The starting design was a 118-residue nanobody (VHH) directed at a sulfurtransferase from Gammaproteobacteria incertae sedis. It lay with its CDR3 loop across a target helix and a neighbouring loop, supported by part of its framework.

Target sequence: MGNLLTGEKPLAFDHDGFMIDAAEWDEEIAEKIALLDGFNSLTPGQWRVIKCLRGEFQAHQMAPPIPAHVCFITHNEPHCLDTLFTSAKEAWRIAGLPNPGEEAQAYM

Starting nanobody: QVQLQESGGGLVQAGGSLRLSCAASGTITSSTYMGWYRQAPGKEREFVATISWDGSTKYADSVKGRFTISRDNAKNTVYLQMNSLKPEDTAVYYCAVIDISKRLNIYWGQGTQVTVSS

Residues are numbered sequentially along each chain, not by an antibody scheme. All structures and binding effects described here were computed, not measured.

The nanobody's Ile100 and Lys102 made backbone-to-backbone hydrogen bonds with Ala12 and Pro10 of the target loop, while its Leu104 nestled among the target's Ala12, Phe13, Ile29, Lys32 and Ile33. Its Tyr33, Tyr37, Ile98 and Trp108 covered Leu35 and Leu36 of the target helix. This design served as the first lead.

Round 1 tested S101V in CDR3, where serine rested against the target's Lys9. The variant was predicted to be a better binder than the current lead. Valine kept the same partner, and probably offered a more suitable nonpolar surface to the hydrocarbon stem of the lysine. S101V was carried forward.

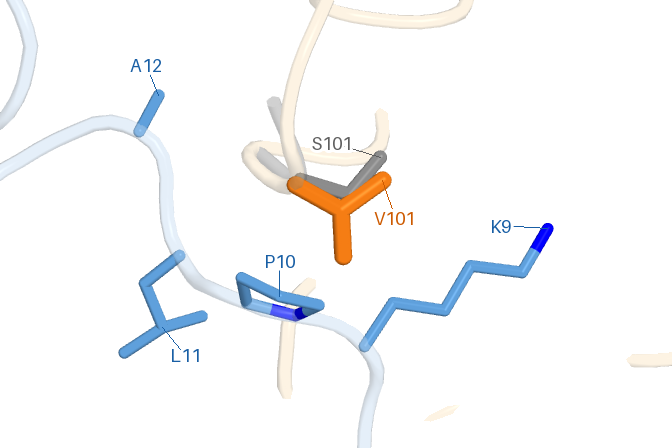
S101V beside target Lys9, Pro10, Leu11 and Ala12, with the old side chain gray, the new one orange and target residues blue. The close-ups each come from a single predicted structure, whose polar contacts are dashed; only those that persist from model to model count as bonds in the text.

Round 2 made Y33F in CDR1, removing the hydroxyl from a ring that lay against the target's Leu36. The modelled interface became weaker. Phenylalanine still touched Leu36, and no hydrogen bond to the target had been lost, so the contacts did not explain the decline.

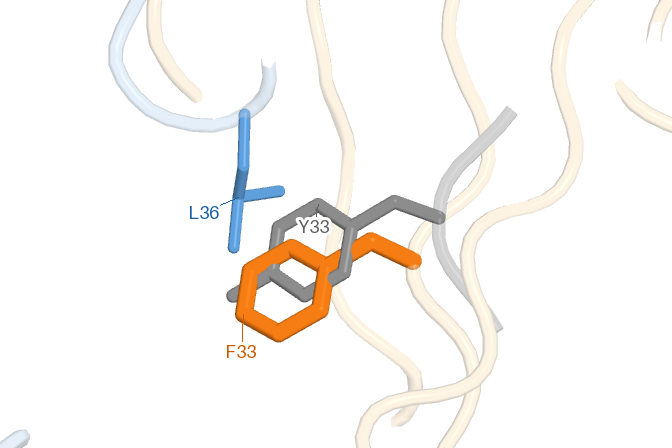
Y33F beside target Leu36.

Round 3 introduced I100Y in CDR3, where isoleucine touched the target's Phe13 and bonded through its backbone to Ala12. The predicted interface was far poorer than that of the current lead. Tyrosine reached the target's Leu11, Phe13 and Leu36, but the backbone bonds to both Ala12 and Pro10 disappeared. Accommodating the ring apparently pulled CDR3 away from its pairing with the target loop.

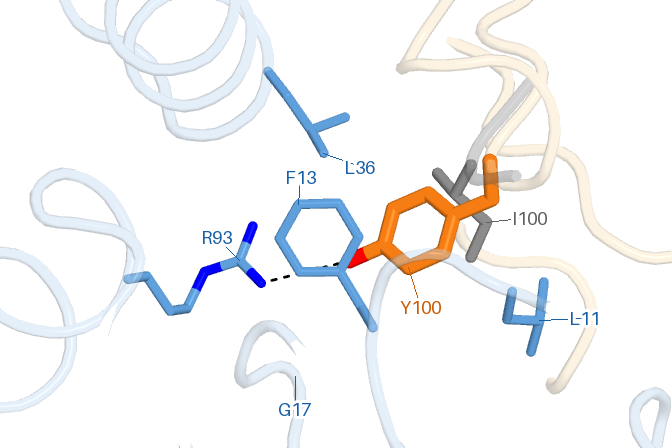
I100Y with target Leu11, Phe13, Gly17, Leu36 and Arg93.

Round 4 tried R103H in CDR3. Arginine formed salt bridges with the target's Asp26 and Glu28, hydrogen-bonded to the Glu24 backbone and leaned on Ile29. The substitution lowered the predicted affinity. Only a backbone hydrogen bond to the target's Lys32 remained, presumably because histidine, shorter and mostly uncharged, could not engage the acidic patch.

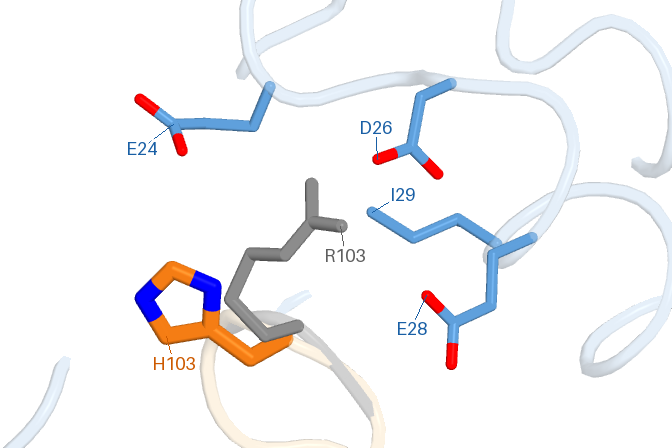
R103H near target Glu24, Asp26, Glu28 and Ile29.

Round 5 combined W53Y+I106V. Trp53 in CDR2 had no consistent contact with the target, whereas Ile106 in CDR3 lay against the target's Lys32 and Leu35. The pair was a probable improvement. Tyr53 likewise made no lasting contact, Val106 kept both partners, and the binder's Ile98 gained a contact with Leu35. The smaller valine may have let CDR3 settle closer, but neither substitution could be credited alone. Both entered the current lead.

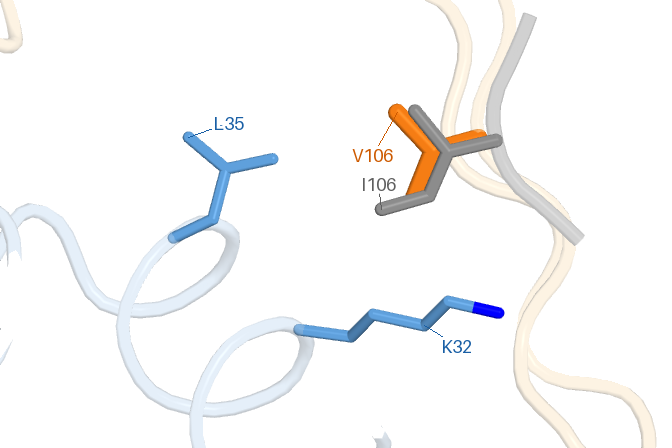
I106V against target Lys32 and Leu35.

Round 6 paired I98Y+V106I in CDR3, where Ile98 touched the target's Leu35 and Leu36, and Val106 its Lys32 and Leu35. This variant was predicted to bind far less well than the current lead. Tyr98 retained both leucines, but Ile106 touched only Lys32. Enlarging two side chains beside Leu35 may have crowded that surface.

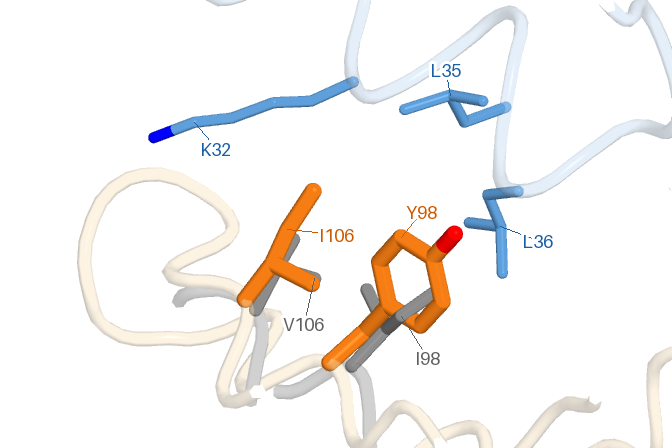
I98Y+V106I with target Lys32, Leu35 and Leu36.

Round 7 placed I100F at the position that paired with the target's Ala12 and touched Phe13. The computed interface weakened. The binder shifted, and the ring met the target's Phe13, Ile29, Lys32, Ile33 and Leu36. Its backbone now bonded to Leu11 instead of Ala12, while the binder's Val101 left Lys9 and its Lys102 lost the bond to Pro10. As with tyrosine, additional packing seemed not to repay the disturbed backbone pairing.

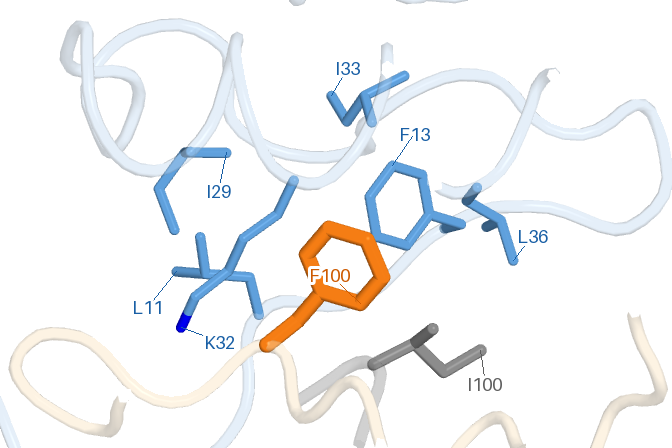
I100F among target Leu11, Phe13, Ile29, Lys32, Ile33 and Leu36.

Round 8 tested R103Q, replacing the arginine that bridged to the target's Asp26 and Glu28. The modelled interface was worse than that of the current lead. Glutamine retained only the backbone bond to the target's Lys32, suggesting that polarity could not stand in for arginine's reach and charge.

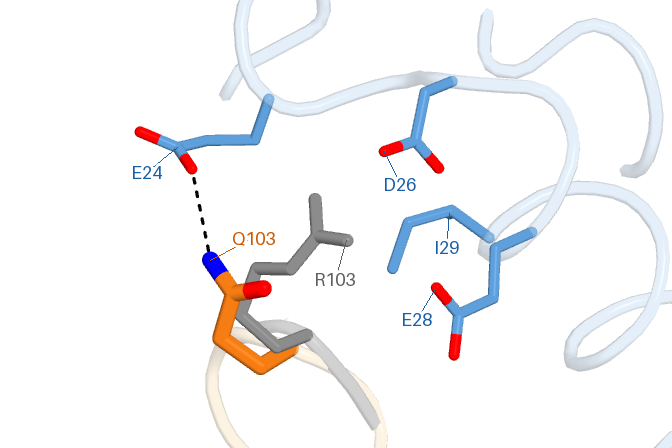
R103Q near target Glu24, Asp26, Glu28 and Ile29.

Round 9 combined I100M+K102Y in CDR3. These residues held the backbone bonds to the target's Ala12 and Pro10, with Ile100 also touching Phe13, and Lys102 touching Pro10 and Glu24. Together the substitutions sharply lowered the predicted affinity. Both backbone bonds survived, methionine added a contact with Leu36, and tyrosine hydrogen-bonded to Glu24 but no longer rested on Pro10. Removing a positive charge near Glu24 or a branched side chain at position 100 could have been costly, but the effects were not separated.

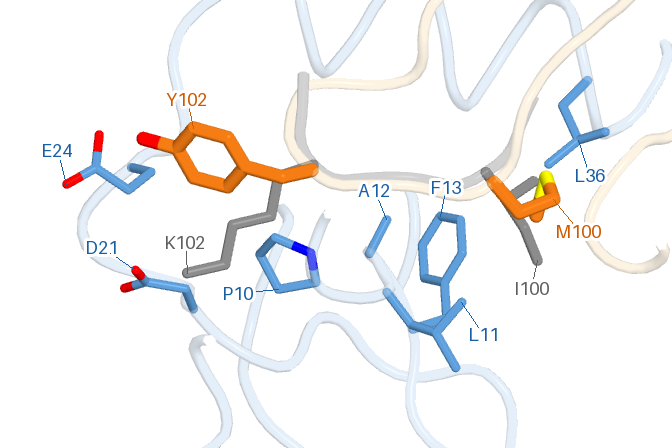
I100M+K102Y with target Pro10, Leu11, Ala12, Phe13, Asp21, Glu24 and Leu36.

Round 10 made R103L, exchanging the arginine that spanned the target's acidic patch and Ile29 for a nonpolar residue. This was a probable impairment. Leucine kept only the backbone bond to the target's Lys32, and a new salt bridge from the binder's Lys102 to the target's Asp21 evidently did not compensate. Like histidine and glutamine, leucine lacked a long, positively charged side chain.

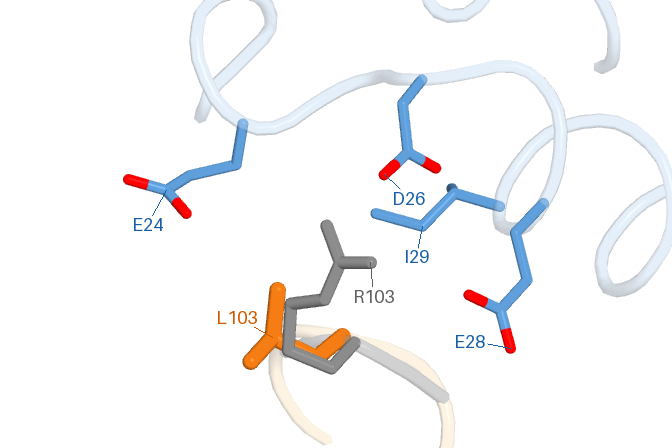
R103L near target Glu24, Asp26, Glu28 and Ile29.

Round 11 introduced Y33I, replacing the CDR1 ring that lay on the target's Leu36. The variant was predicted to be a much poorer binder than the current lead. Isoleucine still met Leu36, but the binder's Ile98 lost the target's Leu35. Since phenylalanine had cost less, the flat ring may have helped to support the neighbouring packing.

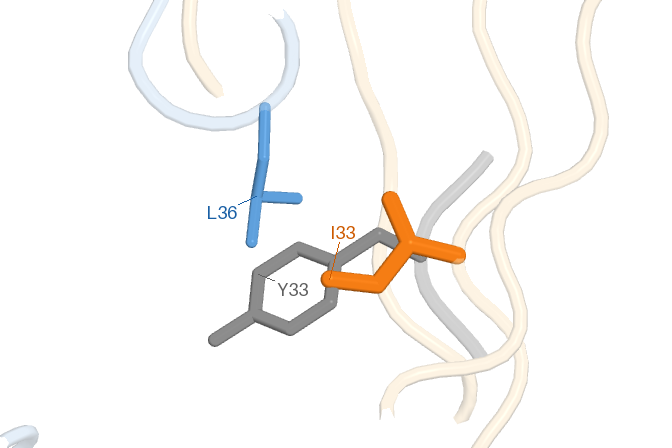
Y33I beside target Leu36.

Round 12 tried L104V in CDR3. Leucine sat among the target's Phe13, Lys32 and Ile33, with a backbone hydrogen bond to Lys32. The modelled interface became much weaker. Valine preserved the bond and two of the contacts but fell short of Ile33, probably leaving the hydrophobic pocket underfilled.

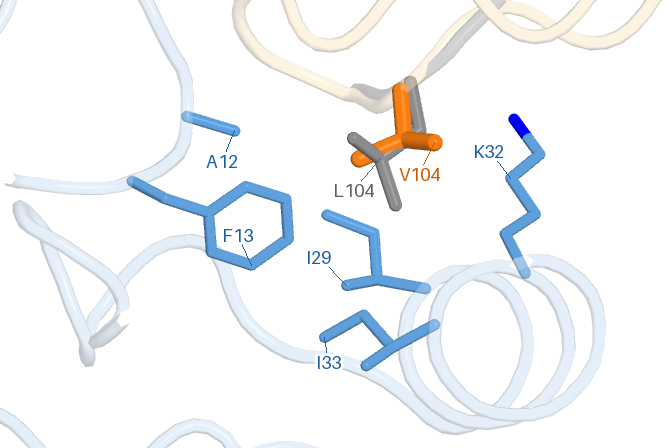
L104V among target Ala12, Phe13, Ile29, Lys32 and Ile33.

Round 13 made L104G, removing the side chain that lay between the target's Phe13, Lys32 and Ile33. The predicted interface was far inferior to that of the current lead. The binder moved, with glycine bonding through its backbone to the target's Glu28 and Lys32, and the pairing with Pro10 and Ala12 was lost. The side chain had apparently anchored the whole loop.

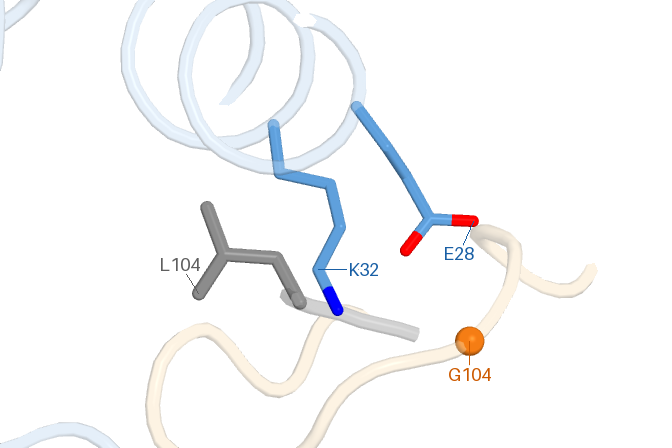
L104G near target Glu28 and Lys32, with the old binder laid onto the new pose.

Round 14 combined the reversions V101S+V106I, replacing valines that touched the target's Lys9 and its Lys32 and Leu35, respectively. Predicted affinity fell greatly. Serine only grazed the target loop, and although Ile106 kept its partners, the binder's Ile98 lost Leu35 and its Lys102 lost packing against Pro10. The result agreed with round 1 and suggested that Tyr53 alone could not sustain the earlier gains.

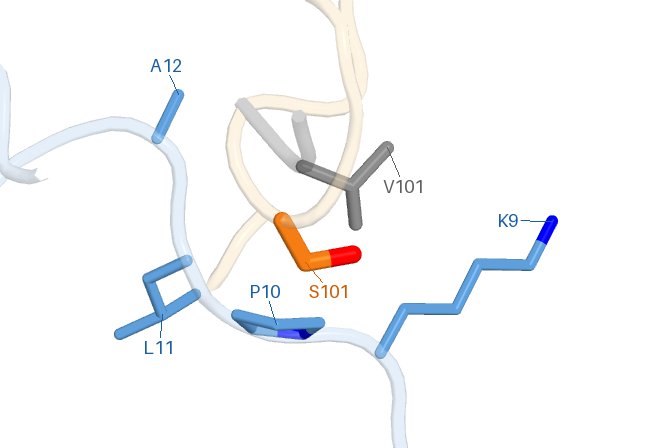
V101S beside target Lys9, Pro10, Leu11 and Ala12.

Round 15 tested K58W in CDR2, where lysine lay against the target's Asp37 and hydrogen-bonded to its backbone. The substitution was a probable setback. Tryptophan found no stable contact, so a flexible, positive side chain seemed better suited to this acidic edge.

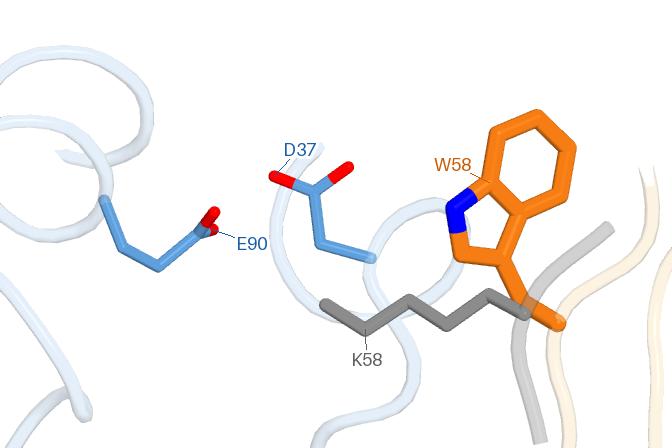
K58W with target Asp37 and Glu90.

Round 16 made T50S in CDR2, where threonine only brushed the target's Leu36. The variant was predicted to bind far more weakly than the current lead. Serine made the same marginal contact, and the binder's Ile100 now touched Leu36. The contacts did not account for so large a loss, although the missing methyl group may have supported the binder's own packing.

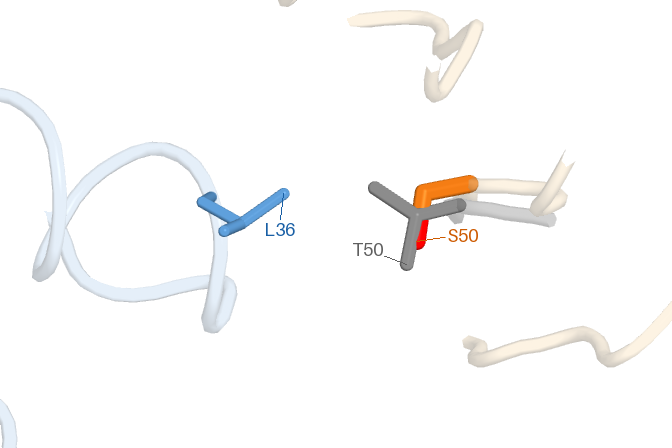
T50S near target Leu36.

Round 17 introduced L104Y where leucine occupied the pocket formed by the target's Phe13, Lys32 and Ile33. The computed interface deteriorated greatly. No reliable binding arrangement emerged, so new contacts could not be assigned. A rigid ring with a polar tip plausibly fitted this nonpolar space poorly.

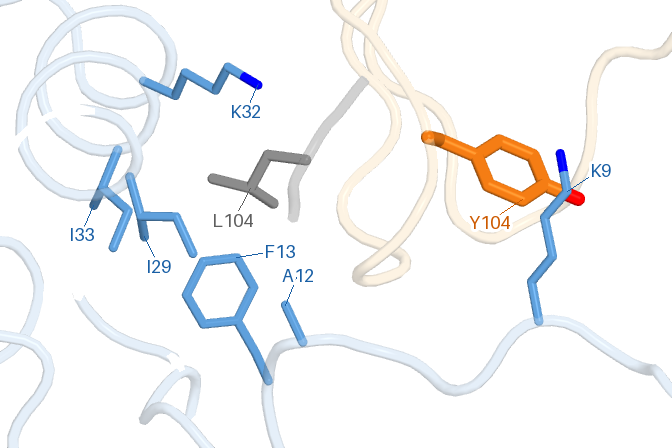
L104Y with target Lys9, Ala12, Phe13, Ile29, Lys32 and Ile33, the variant laid onto the earlier design's pose.

Round 18 paired I98L+L104F. Ile98 covered the target's Leu35 and Leu36, and Leu104 met its Phe13, Lys32 and Ile33. The modelled interface was poorer than that of the current lead. Both new residues kept those contacts and Phe104 added Leu36, but the binder's Arg103 lost its interactions with the target's Glu24, Glu28 and Ile29. The ring may have displaced its neighbour, though I98L could also have contributed.

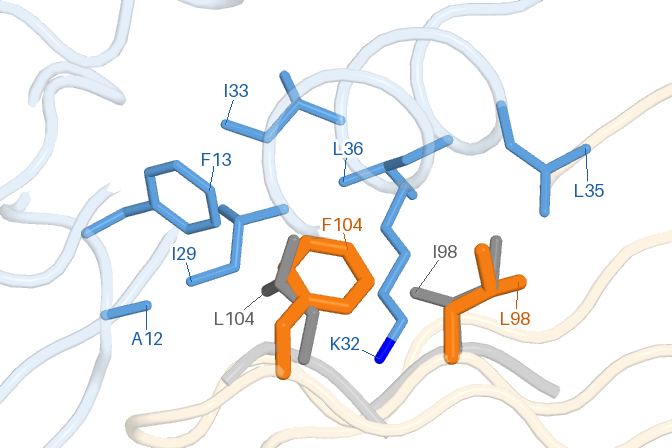
I98L+L104F with target Ala12, Phe13, Ile29, Lys32, Ile33, Leu35 and Leu36.

Round 19 tested L104M, again replacing the leucine held by the target's Phe13, Lys32 and Ile33. The substitution raised the predicted affinity. Methionine kept all three contacts and the backbone bond to Lys32, so the contacts alone did not explain the gain. Its flexible, unbranched chain may have followed the pocket's shape more closely, without the bulk of a ring. L104M was retained.

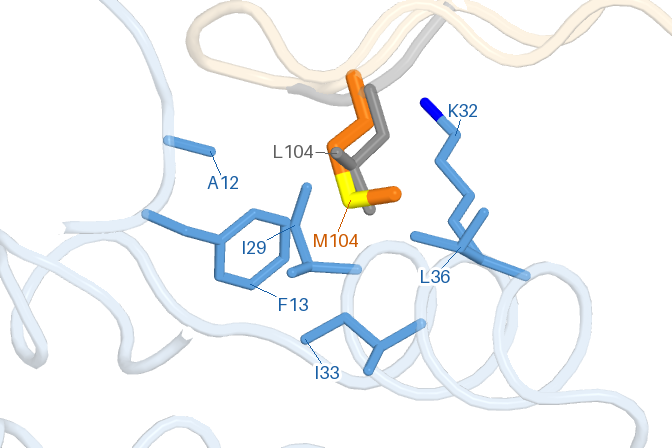
L104M among target Ala12, Phe13, Ile29, Lys32, Ile33 and Leu36.

The best design overall carried W53Y+S101V+L104M+I106V. Its interface was modelled with confidence, and it was predicted to bind far better than the starting nanobody.

Final nanobody: QVQLQESGGGLVQAGGSLRLSCAASGTITSSTYMGWYRQAPGKEREFVATISYDGSTKYADSVKGRFTISRDNAKNTVYLQMNSLKPEDTAVYYCAVIDIVKRMNVYWGQGTQVTVSS

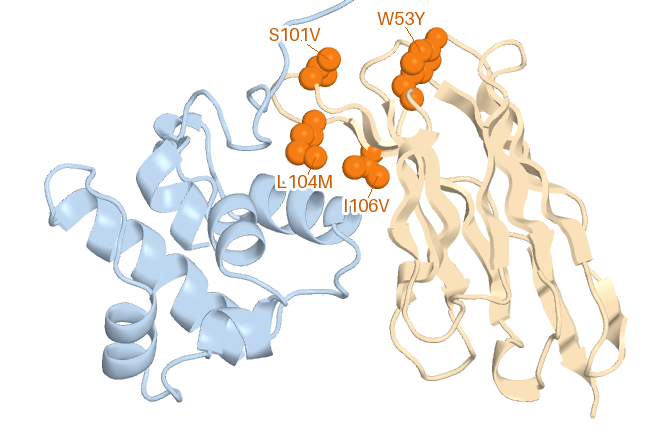
The final complex, with the target pale blue, the binder pale orange and side chains that differ from the start as orange spheres.

Against this target, the predictions favored a CDR3 that paired its backbone with Pro10 and Ala12 while filling the pocket beside Phe13, Lys32 and Ile33. That meant isoleucine at binder position 100 and a flexible, nonpolar side chain at 104, preferably methionine. Valine suited position 101 against the target's Lys9. The target's Leu35 and Leu36 were best covered by the binder's Tyr33, Ile98 and Val106, the last adopted only together with Tyr53. Framework Tyr37 and Trp108 also covered Leu35 but were never varied.

The predictions also favored keeping the binder's Lys58, Lys102 and Arg103 near the target's acidic residues, although Lys102 was never changed alone and the salt bridges of Arg103 were absent from the final model. They argued against rings at positions 100 and 104, short side chains at 104 and trimming Thr50. Additional contacts were generally not worth a disturbed backbone pairing.